# Side-chain changes in a minibinder against copper-containing nitrite reductase

The target was copper-containing nitrite reductase from Cytophagales.

Target sequence: MSKNSICLTLLILIFASCGQSKTSNENTLATIKDTKILQYAIEGKVLYENYCANCHQKDGTGLGKLIPPLNPSDYMLADIGRTARIIKHGQKGEIEVNGVKYDQVMPSNPRLTNMEIAQIMTYIYNIWGNKEGVIDANRVGDYLQEKSTAED

Starting binder sequence: MSKFLEEMAEKLERLVEESGINDEEFKREMDEIGDMMVKLYELVKKGGSPEEFEKEFEKFLEKLSKLFKKYPQVMEKLMEKVKELIDELKKLQ

The predicted pose of the binder on its target:
């Protein structure tokens, strides 16, 4: 299979960080039917593109071992409150996402409001095969007051 | 020199200038990042071995990781340029 080695290896390096092996039939913003989820997610998409996508990519796939994916992310799905804290305060230290270790700094976003974080989170938690429902600003406020027991 | 690489070099120079970082180490690291981008581009364009590309890409990501830990303020803009490189590499295949 020598003629396919370069294309497959290059695709694996680029797409393995992106989770490309499962790409079809992802729910998108256009497939959201709930009006409240959609209202949050429309603004959340704009905020995601301005604050997150330069690193995590528009499709949430990250980059190799440098930037963890969000699409899919067992780490993100395991603890919604942790996601709110990471968006606001950033992250340091080693984490494991989908069986892969990442040790990269994620900068904080101290000027994002609770509502803006809620909009980002409702977006990313209701696309890419996710169906969490609305994550509102009050829940984000509660999450930002909580301390994750796993991250100590 | 391809037009893509010339434009990328200009964008990286602007990134360094606009960062306001006058640290000579930062400037050297950014020059090295640019050189690595050129090497990755040329490996894909000439159809180099997948093993060589994988090795160089891993070195590139490790360099970025170290740079971002020391200069996190450039992460957003530099990742924009990295994304442009990756998109171009996909086109060359």
């Amino acid at each position: 299979m020598s003629k396919n080695s370069i294309c497959l290896t290059l695709l694996i390096l680029i797409f393995a960080s992106c989770g490309q092996s499962k790409t079809s039939n992802e729910n998108t913003l256009a497939t959201i039917k709930d009006t409240k989820i959609l209202q949050y997610a429309i603004e959340g998409k704009v905020l995601y593109e301005n604050y997150c996508a330069n690193c995590h990519q528009k499709d949430g796939t990250g980059l190799g071992k440098l930037i963890p994916p969000l699409n899919p992310s067992d780490y993100m799905l395991a603890d919604i409150g942790r996601t709110a804290r990471i968006i606001k305060h950033g992250q340091k230290g080693e984490i494991e996402v989908n069986g892969v270790k990442y040790d990269q700094v994620m900068p904080s976003n101290p000027r994002l409001t609770n509502m803006e974080i809620a909009q980002i989170m409702t977006y990313i938690y209701n696309i890419w095969g996710n169906k969490e429902g609305v994550i509102d600003a009050n829940r984000v406020g509660d999450y930002l007051q909580e301390k994750s027991t796993a991250e100590d | 020199m391809s037009k893509f690489l010339e434009e990328m070099a200009e964008k990286l120079e602007r990134l360094v200038e606009e960062s306001g970082i006058n640290d000579e180490e930062f400037k050297r690291e950014m020059d090295e990042i640019g050189d690595m981008m050129v090497k990755l581009y040329e490996l894909v364009k000439k159809g180099g071995s997948p093993e060589e590309f994988e090795k160089e890409f891993e070195k590139f990501l490790e360099k970025l990781s170290k740079l971002f830990k020391k200069y996190p303020q450039v992460m957003e803009k530099l990742m924009e340029k990295v994304k442009e490189l990756i998109d171009e590499l996909k086109k060359l295949q």

Every structure and outcome I describe was predicted rather than measured, and real binding may differ.

## E58D, L61Y, K69S and Q93R

Carrying E58D, L61Y, K69S and Q93R, the modelled complex appeared less stable than that of the incumbent, the best design so far, which here was the starting binder. The variant could not be placed reliably, so we have only the old contacts to go on.

On the binder's helix 3, L61 had rested against target L63 and L66, while K69 had formed a salt bridge with target D103, hydrogen-bonded to its backbone and touched V105. Binder E58 and Q93 had only grazed the target. Serine cannot replace a salt bridge, and tyrosine may have fitted poorly between leucines, but I can't single out a cause.

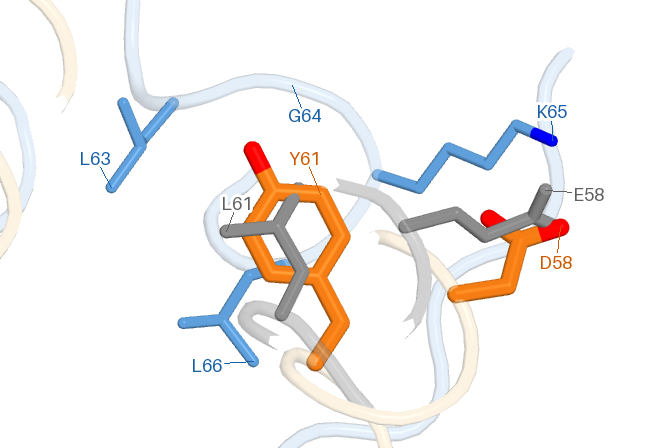
L61Y and E58D beside target L63, G64, K65 and L66, with old side chains in gray, new ones in orange and target residues in blue. Throughout, dashed lines are the polar contacts of just the one model drawn; the discussion ignores those that don't recur across predictions.

## F53S and L64F

After F53S and L64F, predicted binding deteriorated sharply, and no dependable pose emerged. Both positions lie on helix 3, where F53 had leaned on target L10 and L64 on target L66. Serine removed a large hydrophobic surface, while phenylalanine put a rigid ring where a leucine had fitted. Either could have done the damage.

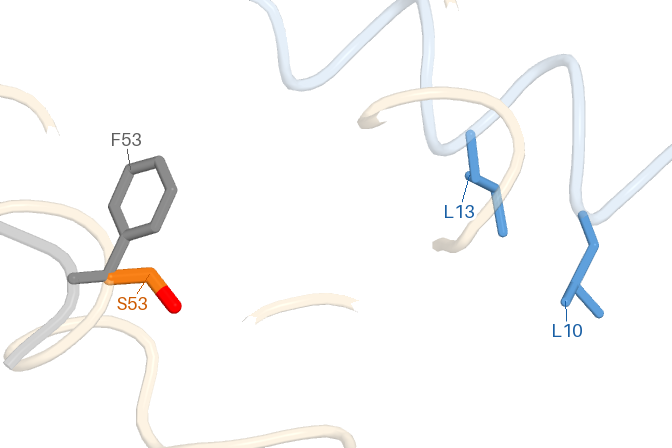
F53S beside target L10 and L13.

## P50T and F57Y

The P50T and F57Y variant was about the same as the incumbent in predicted binding. On helix 3, proline 50 had touched target I6, and threonine met target L10 instead. Binder F57 had skimmed target L63, and tyrosine only skimmed L63 and F15. Trading one small contact for another, and adding a hydroxyl at a loosely engaged position, apparently mattered little. Neither change was kept.

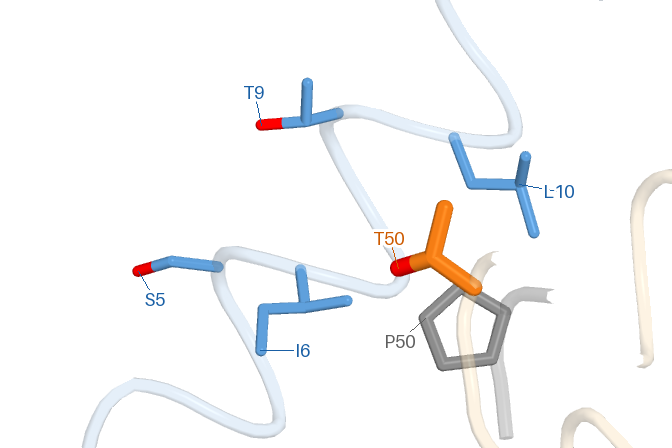
P50T beside target S5, I6, T9 and L10.

## L61I

I'd call L61I a loser for predicted binding. The contacts of binder L61 with target L63 and L66 gave way to an uncertain placement. Isoleucine has the same size as leucine and is also hydrophobic, but it branches closer to the backbone and is less comfortable in a helix. I infer that shape mattered against this target loop, which would also fit the earlier variant containing L61Y.

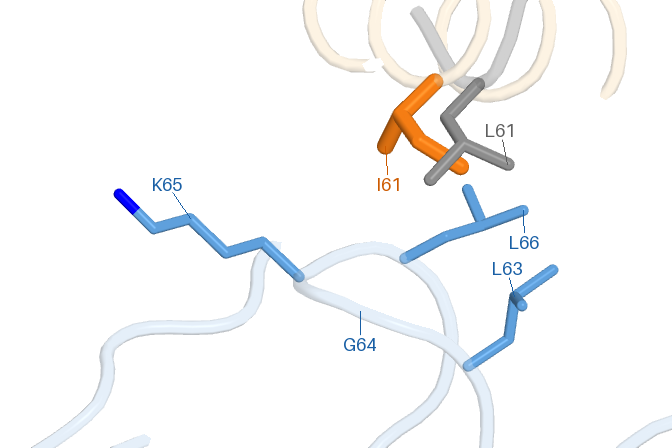
L61I beside the target loop from L63 to L66.

## L64S

Owing to L64S, the modelled complex weakened. Binder L64 had lain against target L66, and with serine the binder found no well-defined position. A short, polar side chain probably could not cover that target leucine. The starting design remained the incumbent.

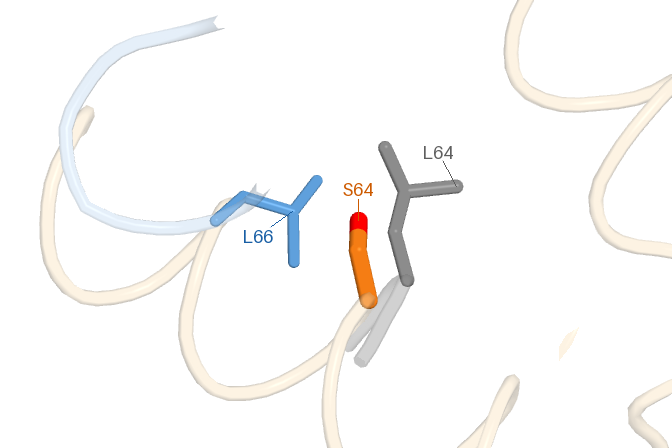
L64S beside target L66.

## E76P

Carrying E76P, the predicted complex appeared more stable than the incumbent, and the change was carried forward. On helix 4, glutamate had touched target N54 and hydrogen-bonded to it. Proline bonded to N54 through its own backbone and also met target P107. Elsewhere, binder K69 lost contact with target V105, and binder E80 lost its hydrogen bond to N54.

Proline is usually a risk in a helix. Here, the new nonpolar contact or the removal of a charge may have paid for it, though the contacts don't settle the matter.

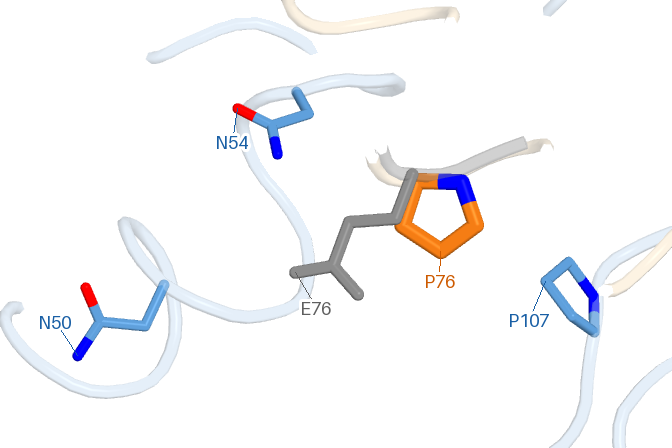
E76P beside target N50, N54 and P107.

## E54I and K83Y

After E54I and K83Y, computed binding improved greatly, and both changes joined P76 in the incumbent. On helix 3, E54 had made no lasting contact, whereas isoleucine reached target L10 and I14. On helix 4, K83 had merely brushed target Q57. Tyrosine lay against target N54, C55, Q57 and L63 and hydrogen-bonded to the backbone of C55.

Binder F57 and I86 also gained contact with target F15, and binder M79 with target I67. Each change replaced a nearly idle charged residue with one that could bury surface, so either or both may have helped.

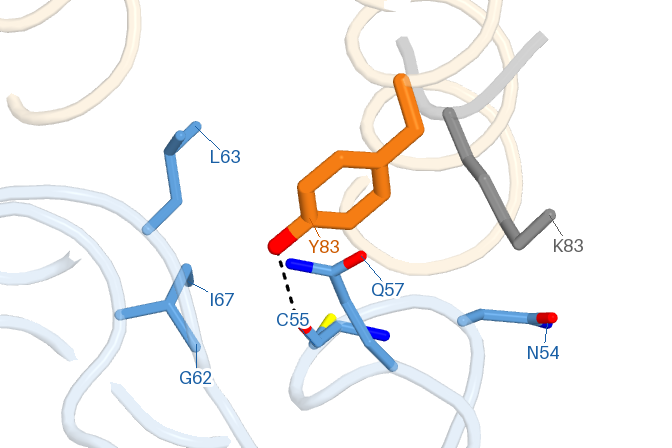
K83Y among target N54, C55, Q57, L63 and I67.

## F53I, I54L, P76N and Y83N

The variant with F53I, I54L, P76N and Y83N was predicted to be a stronger binder than the incumbent, and all four changes were kept. Binder F53 had by then been resting on target L11 and I14, and isoleucine settled on target F15 instead. Binder L54 only brushed target I14, giving up isoleucine's firmer packing.

On helix 4, P76 had been left with only a faint touch on target N54 and C55, and asparagine made a hydrogen bond to N54. Binder N83 exchanged tyrosine's broad packing for hydrogen bonds to target Q57 and the backbone of target N54. Binder M79 moved from target L66 and I67 toward N54, binder F57 gained target L63, and binder V44 lost target L11.

My reading is that compact amides suited this polar patch, although no change was tested alone.

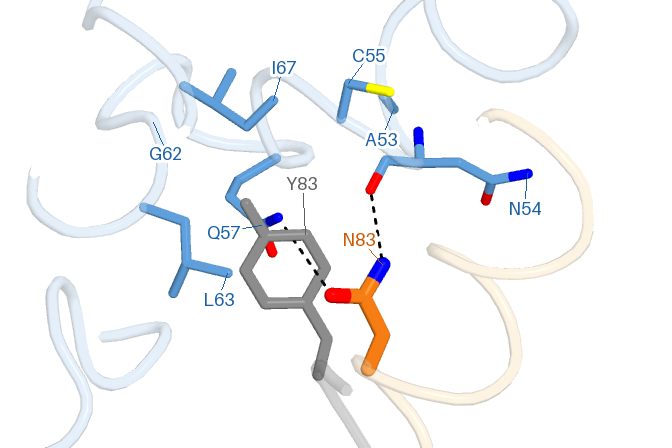
Y83N among target A53, N54, C55, Q57 and L63.

## F68W and K90M

I'd call F68W with K90M a heavy loser for predicted binding. Locally, little seemed different: tryptophan still met target L66 and Q104, and methionine still met target F15. But the binder shifted as a whole. Its M75 came away from target C55 and Q104, and its N76 lost the hydrogen bond to target N54. The larger ring may have levered helix 4 out of position, though I can't exclude a role for K90M.

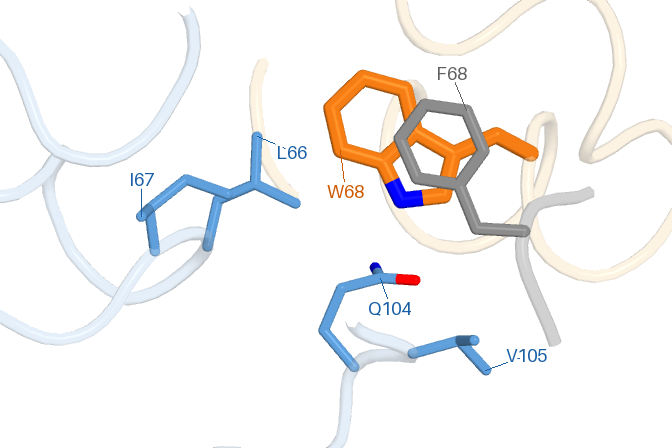
F68W beside target L66, I67, Q104 and V105.

## I53Q, F68M, K90M and Q93I

Owing to I53Q, F68M, K90M and Q93I together, the predicted complex weakened. Binder positions 53, 90 and 93 had all touched target F15, and all left it. Q53 hovered near target I6 and L10, M90 met target L11, and I93, in the binder's terminal loop, lay against target I6, C7 and L10. Binder M68 kept target L66 but lost Q104.

Binder L89 also left target F15, while binder F57 and L61 lost target L63 and L66, respectively. New contacts nearer the target's N-terminus apparently did not make up for these losses.

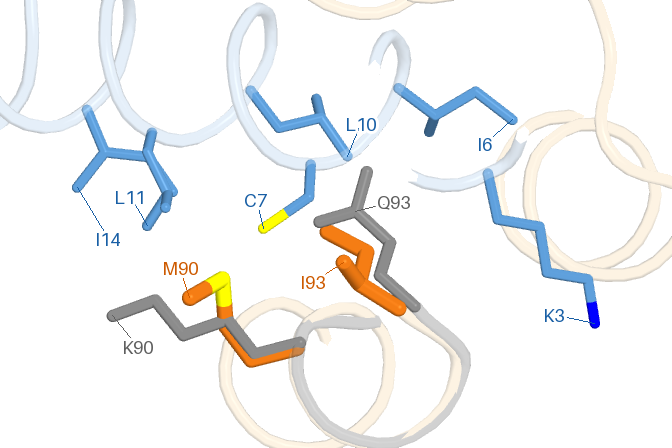
Q93I and K90M near target I6, C7, L10 and L11, with the old binder laid onto the new pose.

## M75F

Carrying M75F, the modelled complex appeared far less stable than the incumbent. Methionine, on helix 4, had nestled among target C55, Q104, V105 and P107. Phenylalanine kept most of those partners, exchanging V105 for I67. However, binder N76 lost its hydrogen bond to target N54 and binder M79 lost its contact there, even as binder N83 gained a bond to that residue.

I suspect that flexible methionine fitted a space that a rigid ring could occupy only by disturbing its neighbours.

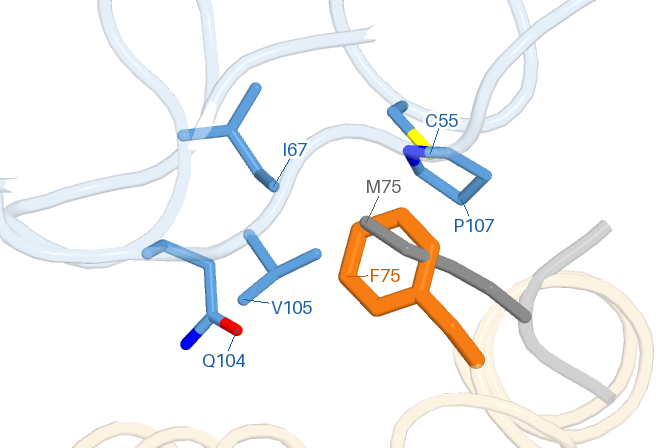
M75F among target C55, I67, Q104, V105 and P107.

## N83S

After N83S, predicted binding deteriorated. Serine retained the hydrogen bonds to target Q57 and the backbone of target N54, and binder E80 even gained a contact with N54. The contacts therefore don't explain the result. Perhaps asparagine's longer reach gave those bonds better geometry.

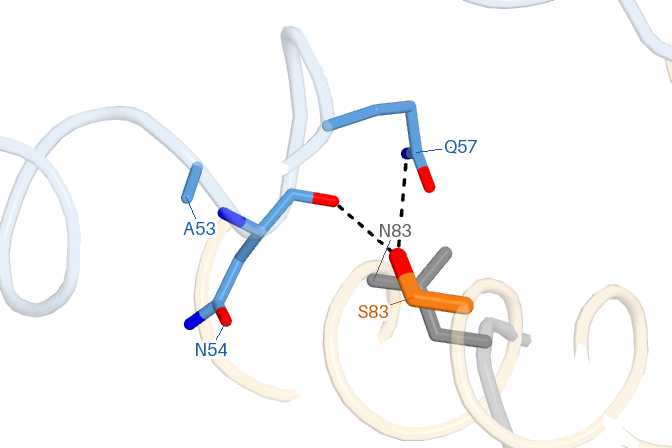
N83S beside target A53, N54 and Q57.

## K69E, N76Y, E80N and L89M

The variant with K69E, N76Y, E80N and L89M was predicted to be a far weaker binder than the incumbent. Reversing the charge at binder position 69 removed the salt bridge and hydrogen bond to target D103, leaving only a glancing touch on target V105. Next door, binder F68 lost target L66.

Binder Y76 spread over target N50, Y51 and N54, with backbone-mediated hydrogen bonds to N50 and N54. Binder N80 stayed marginal, and M89 still met target F15. Placing a negative charge near D103 is my main suspect, but it was not tested alone.

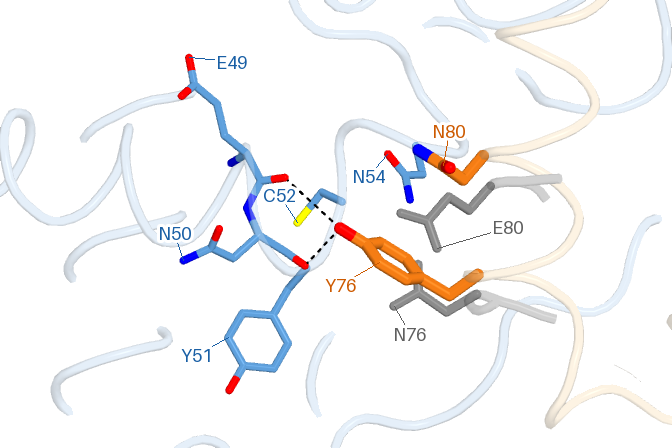
N76Y and E80N beside target N50, Y51 and N54.

## P50F, L61W, F68W and Q93I

I'd call the combination of P50F, L61W, F68W and Q93I a loser for modelled binding, by a wide margin. Binder F50 reached target L10 and L13, where proline had hardly engaged. W61 kept target L63 and L66 and added G64, and W68 kept target L66 and Q104. Binder position 93 left target F15 for C7 and L11. Target L63 lost binder F57 but gained binder M79.

Those contacts alone don't account for so large a drop. Crowding around target L66 is plausible, since both variants containing F68W fared very poorly.

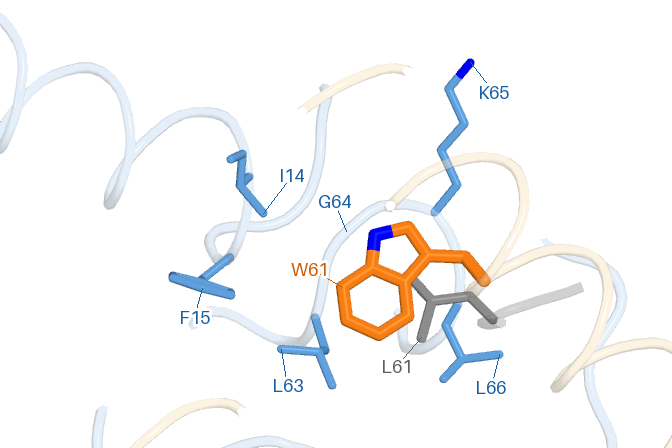
L61W beside target F15, L63, G64 and L66.

## M75K

Owing to M75K, the computed complex weakened severely, leaving no trustworthy pose. Lysine is long and flexible like methionine, but it would bring a charge among target C55, Q104, V105 and P107, none of which could balance it. Together with M75F, this suggested that the site needed a side chain both pliable and nonpolar.

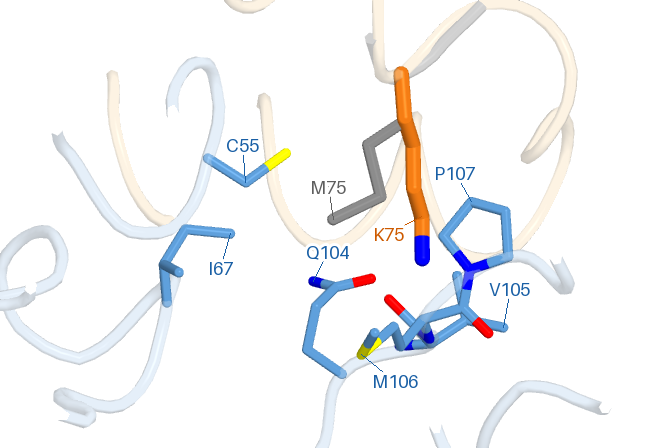
M75K among target C55, Q104, V105 and P107, with the variant laid onto the earlier design's pose.

## L64I, S65A, M75F and L89K

Carrying L64I, S65A, M75F and L89K, the predicted complex appeared far less stable than the incumbent, and its arrangement was uncertain. Binder L64 had covered target L66, S65 had hydrogen-bonded to target Q104, and L89 had rested on target F15. The changes altered the branching of the first, removed the hydroxyl of the second and charged the third. M75F had already been very costly alone, so I can't say how much the others added.

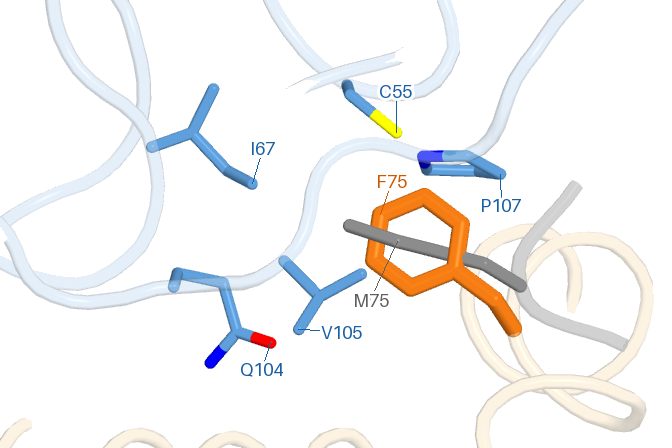
M75F in this combined variant, beside target C55, I67, Q104, V105 and P107.

## F53I, E54L, E76N and K83N relative to the start

The best design overall was the incumbent established by F53I, I54L, P76N and Y83N. It was predicted to bind far better than the starting design, with a confidently modelled interface.

Final binder sequence: MSKFLEEMAEKLERLVEESGINDEEFKREMDEIGDMMVKLYELVKKGGSPEEILKEFEKFLEKLSKLFKKYPQVMNKLMEKVNELIDELKKLQ

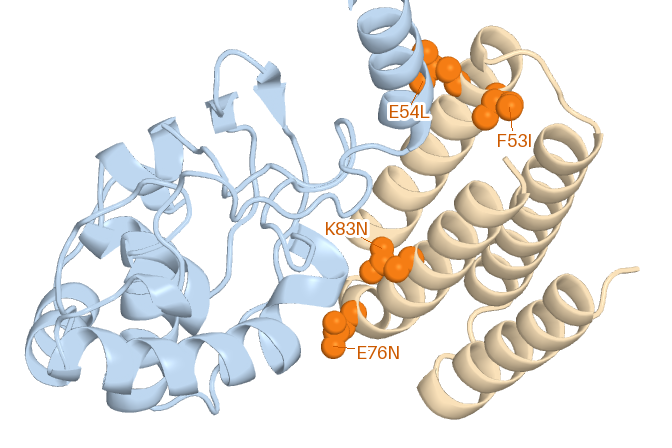
The whole final complex, with the target in pale blue, the binder in pale orange and the side chains that differ from the start as orange spheres.

## What this target wanted from a binder

On helix 3, the predictions favored leucines at 61 and 64 and phenylalanines at 57 and 68, gathered around target L63 and L66. Beside them, binder S65 hydrogen-bonded to target Q104, and positively charged K69 paired with target D103.

On helix 4, they favored flexible, nonpolar methionine at 75, with M79 against target N54 and C55. The best design met the polar patch at target N54 and Q57 with asparagines at 76 and 83, and asparagine outperformed serine at 83. Binder I53, I86, L89, K90 and Q93 surrounded target F15.

Single changes argued against a ring or a positive charge at binder position 75, isoleucine at 61 and serine at 64. Combined changes argued, less directly, against tryptophan at 68, large aromatics at 61, polar residues at 53 and losing the lysine at 69. Overall, the predictions favored side chains matched to each patch in shape and polarity, and extra bulk or contact was no guarantee of a better design.